We start with a nanobody of 116 residues and its target, a DUF930 domain-containing protein from Yersinia. How does the nanobody sit? At the outset we cannot say, because it has no reliably predicted place on the target. Every structure and every effect on binding that follows is computed, and none is measured in a laboratory.

Here is the target: MRLPVKHNIWLLLLFVNQLIASEPPPLTAGIQTRIDVAISQLYRAEERQIAIRWDNAKKVSEFICRPAALAEIQSKDFLKADRVFLGDNNQDSLSLTGQYHLTGSGEVRADNIWHDFTFQCDIDPVKGIVTYFNIILLP

And here is the starting design: QLQLVESGGGLVQAGGSMRLSCAASGSFFSYLQGWHRQAPGKQRELVAAISDGVSNYDDSVKGRFTISRDNTKNTVYLQMNSLKVEDTAVYYCARRGEIGDRKEYWGQGTQVTVSS

Predicted starting complex, target first:
Amino acid sequence: MRLPVKHNIWLLLLFVNQLIASEPPPLTAGIQTRIDVAISQLYRAEERQIAIRWDNAKKVSEFICRPAALAEIQSKDFLKADRVFLGDNNQDSLSLTGQYHLTGSGEVRADNIWHDFTFQCDIDPVKGIVTYFNIILLP
Amino acid sequence: QLQLVESGGGLVQAGGSMRLSCAASGSFFSYLQGWHRQAPGKQRELVAAISDGVSNYDDSVKGRFTISRDNTKNTVYLQMNSLKVEDTAVYYCARRGEIGDRKEYWGQGTQVTVSS
């Protein structure tokens, strides 16, 4: 008996791929643990409730990458930097790849002047700490 | 010091609608923005909060109130529909600078009165 139509098997594989692609990838245990601890330490209940519902790119940005970003920018780009934000209020301003490679846009304040940048943040997937952070200033 | 300025309050009949606005003076980026209210003889309570497209509402206002932010104008809105007499309160705008920051900035409040 010959195998059934191969086109049906191929169509099923395409549907499975679509379902898999629609789910966000999980964070590594090391990264997830650091985020969970950071959220639990937020003083206000409404902050914890909002942060829990953020997507993974935003969680990694706020609890892993941003804490390291100011010191890196102060050492390389702006000695007088005193505020840094990664991403903006739009969810598309951040992209997390492979659970430990974050890219996006951001802004830094130095001497009361805001500077826009793009950035890269790489994270040790076991320890959940930043291993590389760099910005490229926008005109 | 930064100031938050509420506007849009006043008197409205039950079933009506009202929109509150909260504008910050000067340049001000905020992680968490929200509205609180205090009715006579009651404790101040959170009404709605927003951060990065995620919003929370008190159960008593879900489906009736909408918090939104205009990023280009540094302004937060509270759209209030299907207003009830129990929504009568002074409404306060609140903002925080960074996640986990304990310092919070408050407006002076605007009165909303819902008559039957």

Residues are numbered straight along each chain, without an antibody numbering scheme. Substitutions are always in the binder, and each is made on the best design so far.

Take F29V + S51F, which shrinks an aromatic side chain in CDR1 and adds one in CDR2. Neither original residue has contacts we can trust. For predicted binding, the pair is harmful. The placement remains uncertain, and we cannot divide the blame between two simultaneous substitutions.

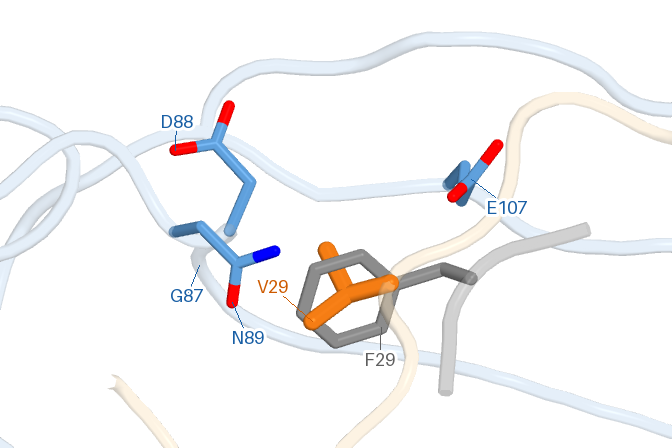
F29V, with the old binder laid onto the new pose, shows the old side chain in gray, the new one in orange, and target G87, D88, N89 and E107 in blue. Each close-up shows one of several predicted models, with close polar atoms joined by dashes; the text counts only contacts that most of the models share.

S55R exchanges a small CDR2 serine, with no assignable partner, for a long, positive arginine. This binder is predicted to underperform the starting design. It has no dependable pose either, so contacts offer no explanation.

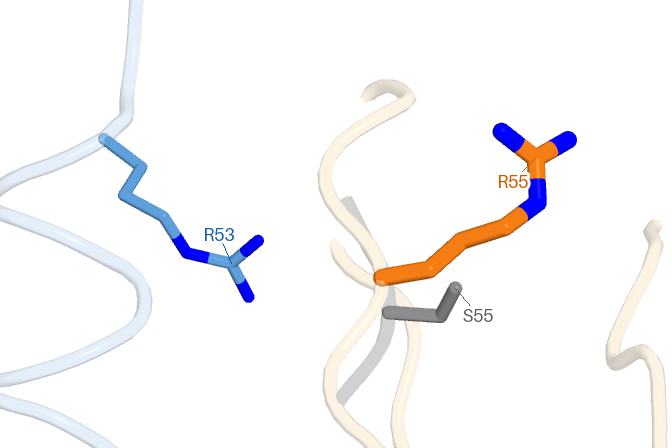
S55R is shown with target R53.

Next door, V54Y puts a phenol ring in place of a compact valine whose surroundings are equally unclear. The modelled grip loosens. Bulk could be the trouble, but without a settled structure that is a guess.

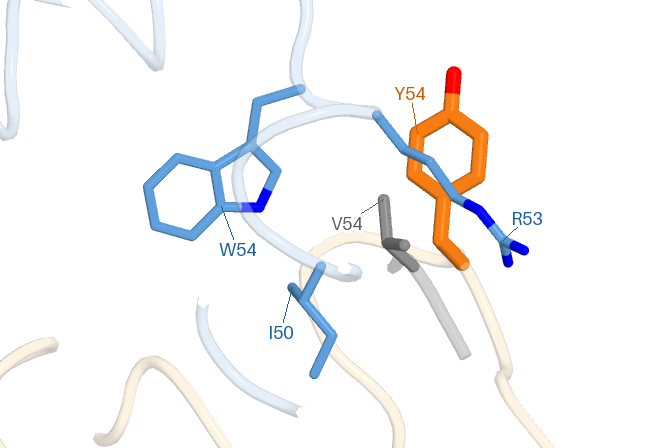
V54Y is shown with target I50, R53 and W54.

V54M + R102V makes that valine a flexible methionine and removes a positive charge from CDR3, again with no known contacts to begin with. The combination harms computed binding. The binder still finds no convincing site, and either substitution could be responsible.

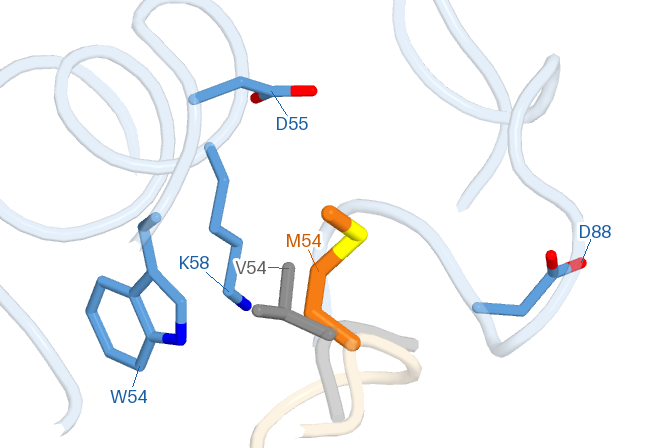
V54M is shown with target W54, D55, K58 and D88, the old binder laid onto the new pose.

What about a polar amide in place of the same unplaced valine, V54Q? This design also falls behind the start in the prediction, and its pose is unreliable. Every replacement tried here is longer than valine and lacks its branch near the backbone, so the loop may prefer that compact shape.

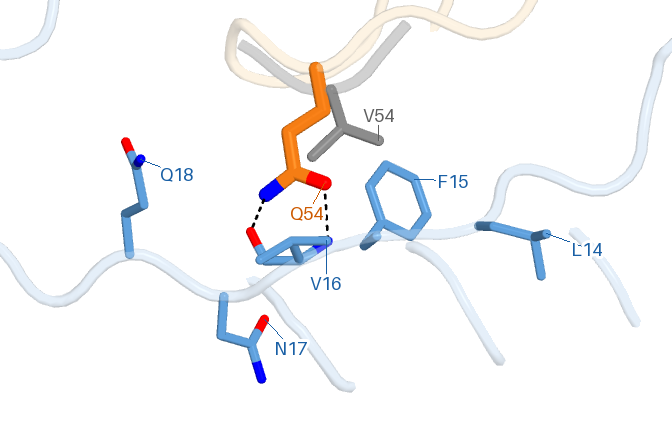
V54Q is shown with target L14 through Q18, the old binder laid onto the new pose.

G100R gives a large, charged side chain to a CDR3 glycine with no established partner. The predicted hold weakens. There are no trustworthy contacts to consult, though glycine permits backbone turns that arginine may resist. We still have the starting design.

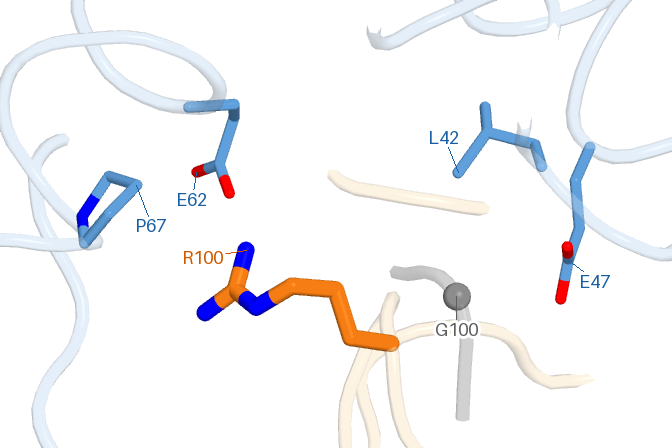
G100R is shown with target L42, E47, E62 and P67.

E98Q, also in CDR3, keeps the glutamate's shape and removes its charge. What that glutamate touches is unknown. For predicted binding, the substitution is inconsequential. A pose does emerge, with Q98 hydrogen bonding to target R66 and lying against R66 and R83, but a describable contact need not be an advantage. The glutamate stays.

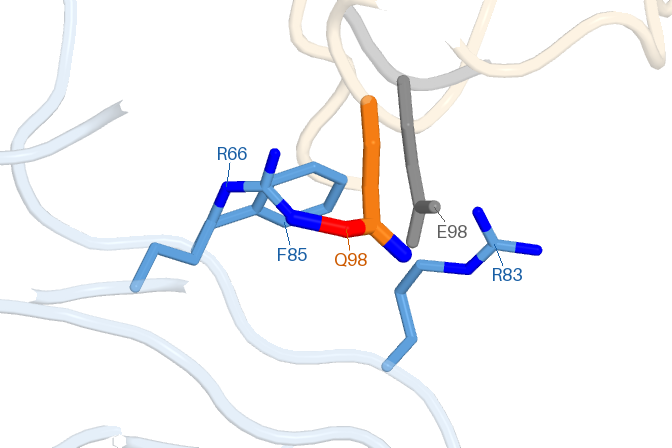
E98Q is shown with target R66, R83 and F85.

D52Y replaces a short CDR2 acid, again without defined contacts, with a large aromatic residue. The binder is predicted to outperform the start, and it becomes the best design so far. Y52 nestles against target W54, K58, Q91 and L94. A tryptophan, a leucine and the hydrocarbon stem of a lysine offer plenty of nonpolar surface, which a ring can cover without the cost of burying a charge. That probably gives the binder an anchor.

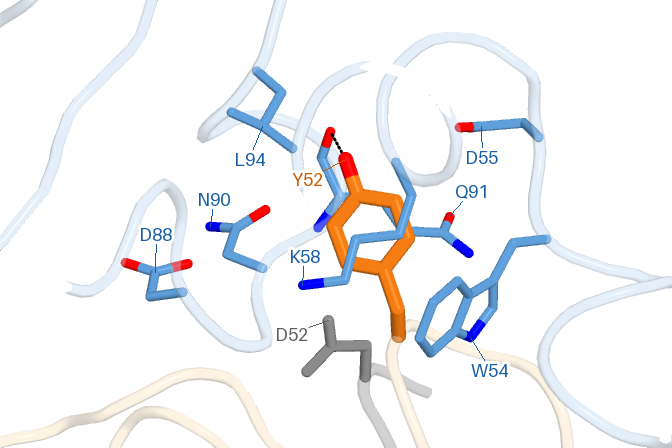
D52Y is shown with target residues including W54, K58, Q91 and L94.

On that background comes S55T + K103T. Binder S55 makes a backbone hydrogen bond to target R53, while K103 in CDR3 has no lasting contact. The modelled grip tightens, and we carry both substitutions forward. T55 keeps the backbone bond and T103 remains without a steady partner, but elsewhere binder Y31 gains a hydrogen bond to target E62 and rests against E62 and F85. The benefit may be indirect, through the way the loops sit, and we cannot credit either threonine alone.

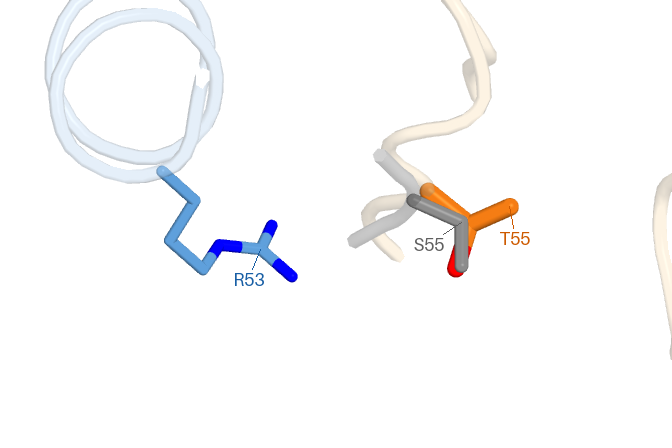
S55T is shown with target R53.

Q33S shortens a CDR1 glutamine that only grazes target N89. It makes no appreciable difference to computed binding. S33 has no consistent contact, which suggests that the glancing touch contributes little. We keep Q33.

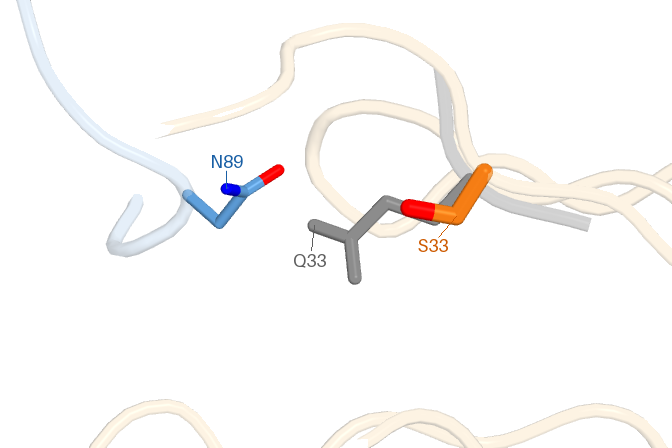
Q33S is shown with target N89.

Now S51E. This CDR2 serine lies against target W54 and makes a backbone hydrogen bond to it. The glutamate design is predicted to fall far short of the best design so far, and the defined pose is lost. Where the chains approach so closely, there is probably no room for a longer side chain, especially one whose charge needs water.

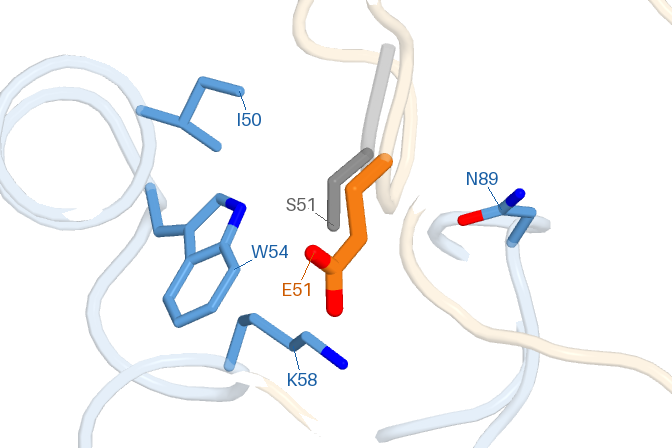
S51E is shown with target I50, W54, K58 and N89.

We return to E98Q, now in a binder whose E98 leans on target R66 and forms a salt bridge with it. The expected grip neither tightens nor loosens. Q98 hydrogen bonds to R66 and touches target R66, R83 and F85, while binder F29 leaves target W114 and picks up G87 and D88. The exchange seems roughly even, so the salt bridge looks replaceable. E98 is retained.

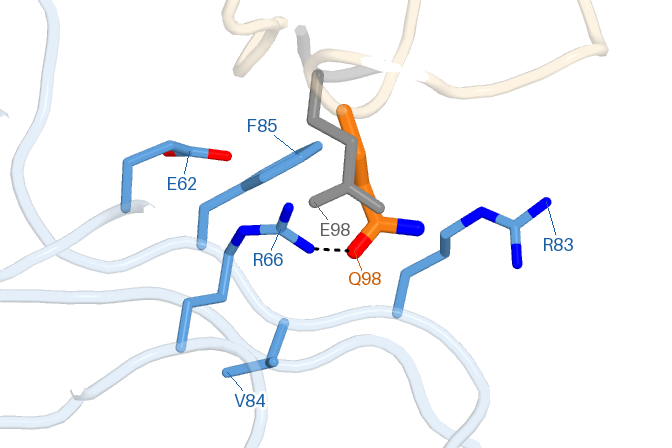
E98Q is shown with target E62, R66, R83, V84 and F85.

S51L puts an uncharged, greasy side chain in place of the serine that sits against target W54 and bonds to it through the backbone. For predicted binding, this is severely harmful, and the binder again has no reliable placement. With both an acid and a hydrocarbon faring so badly, size is a likelier cause than charge. The earlier design containing S51F fits that reading, although it does not isolate the position.

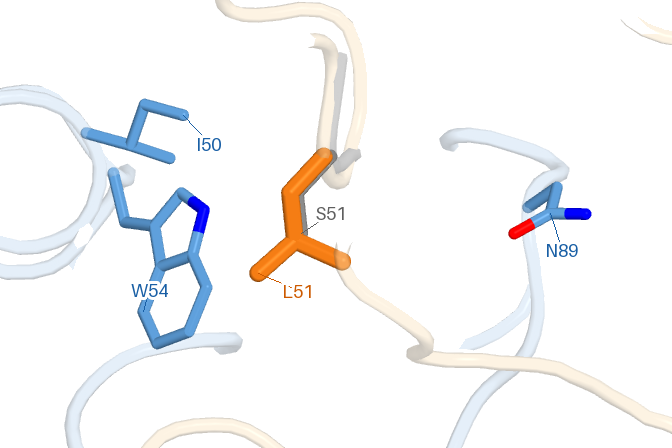
S51L is shown with target I50, W54 and N89.

L32Y changes a CDR1 leucine that just brushes target E47 and I50. This binder outperforms the best design so far in the prediction and takes its place. Y32 hydrogen bonds to target E46, and its neighbours rearrange. Binder F29 trades target F85 for E107, while binder Y31 leaves target E62, settles against D88 and hydrogen bonds to E107. Tyrosine's longer reach and polar tip plausibly suit this acidic stretch of helix, though the shift in the loop may matter as much.

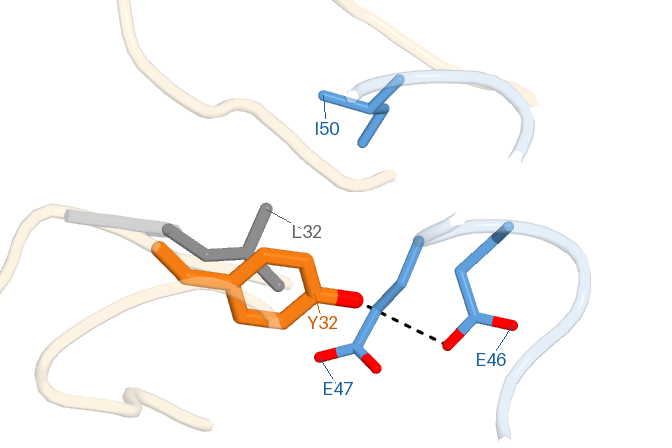
L32Y is shown with target E46, E47 and I50.

F29R replaces the phenylalanine now lying against target E107 with an arginine. The modelled grip tightens, and the substitution is kept. R29 forms a salt bridge with E107 and lies along target F85, E107 and W114. Arginine seems to serve both sides of this patch, offering a positive charge to the acid and a flat guanidinium group and hydrocarbon stem to the rings.

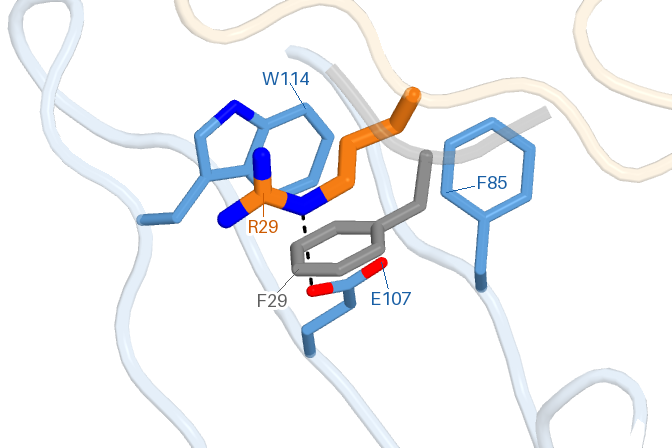
F29R is shown with target F85, E107 and W114.

That makes F29R + L32Y + D52Y + S55T + K103T the best design overall. It has a confidently modelled interface and is predicted to bind far better than the start.

Its sequence is: QLQLVESGGGLVQAGGSMRLSCAASGSFRSYYQGWHRQAPGKQRELVAAISYGVTNYDDSVKGRFTISRDNTKNTVYLQMNSLKVEDTAVYYCARRGEIGDRTEYWGQGTQVTVSS

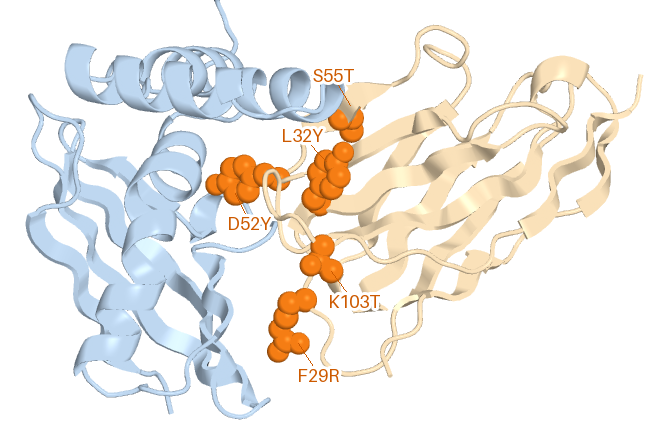
The whole final complex is shown with the target in pale blue, the binder in pale orange, and the side chains that differ from the start as orange spheres.

So what does this target want? The predictions favor a CDR2 fitted closely around target W54, with an aromatic tyrosine at binder position 52 and a small serine at 51. Beside them, binder V54 covers target I50, R53 and W54, and binder T55 holds R53 through the backbone. Threonine at 55 is supported only together with threonine at 103.

In CDR1, they favor side chains that combine a broad surface with a polar end. Binder R29 and Y31 both engage target F85 and E107. Binder Y32 ends up against target E47, without its earlier bond to E46, so its value may lie in fit as much as in hydrogen bonding.

CDR3 supplies complementary charges in the final model. Binder R96 pairs with target E47, E98 now with K58, D101 with R66 and R83, and E104 with R44, while binder I99 tucks against target L42, I50 and W54. Most of these positions are never varied, so their importance is inferred from the structure alone.

Shortening binder Q33 or neutralizing E98 brings no predicted gain. The predictions caution against longer side chains at binder position 54 and arginine at 55 or 100, although that evidence comes from designs without a settled pose. Above all, they favor keeping bulk out of position 51, whether charged or greasy.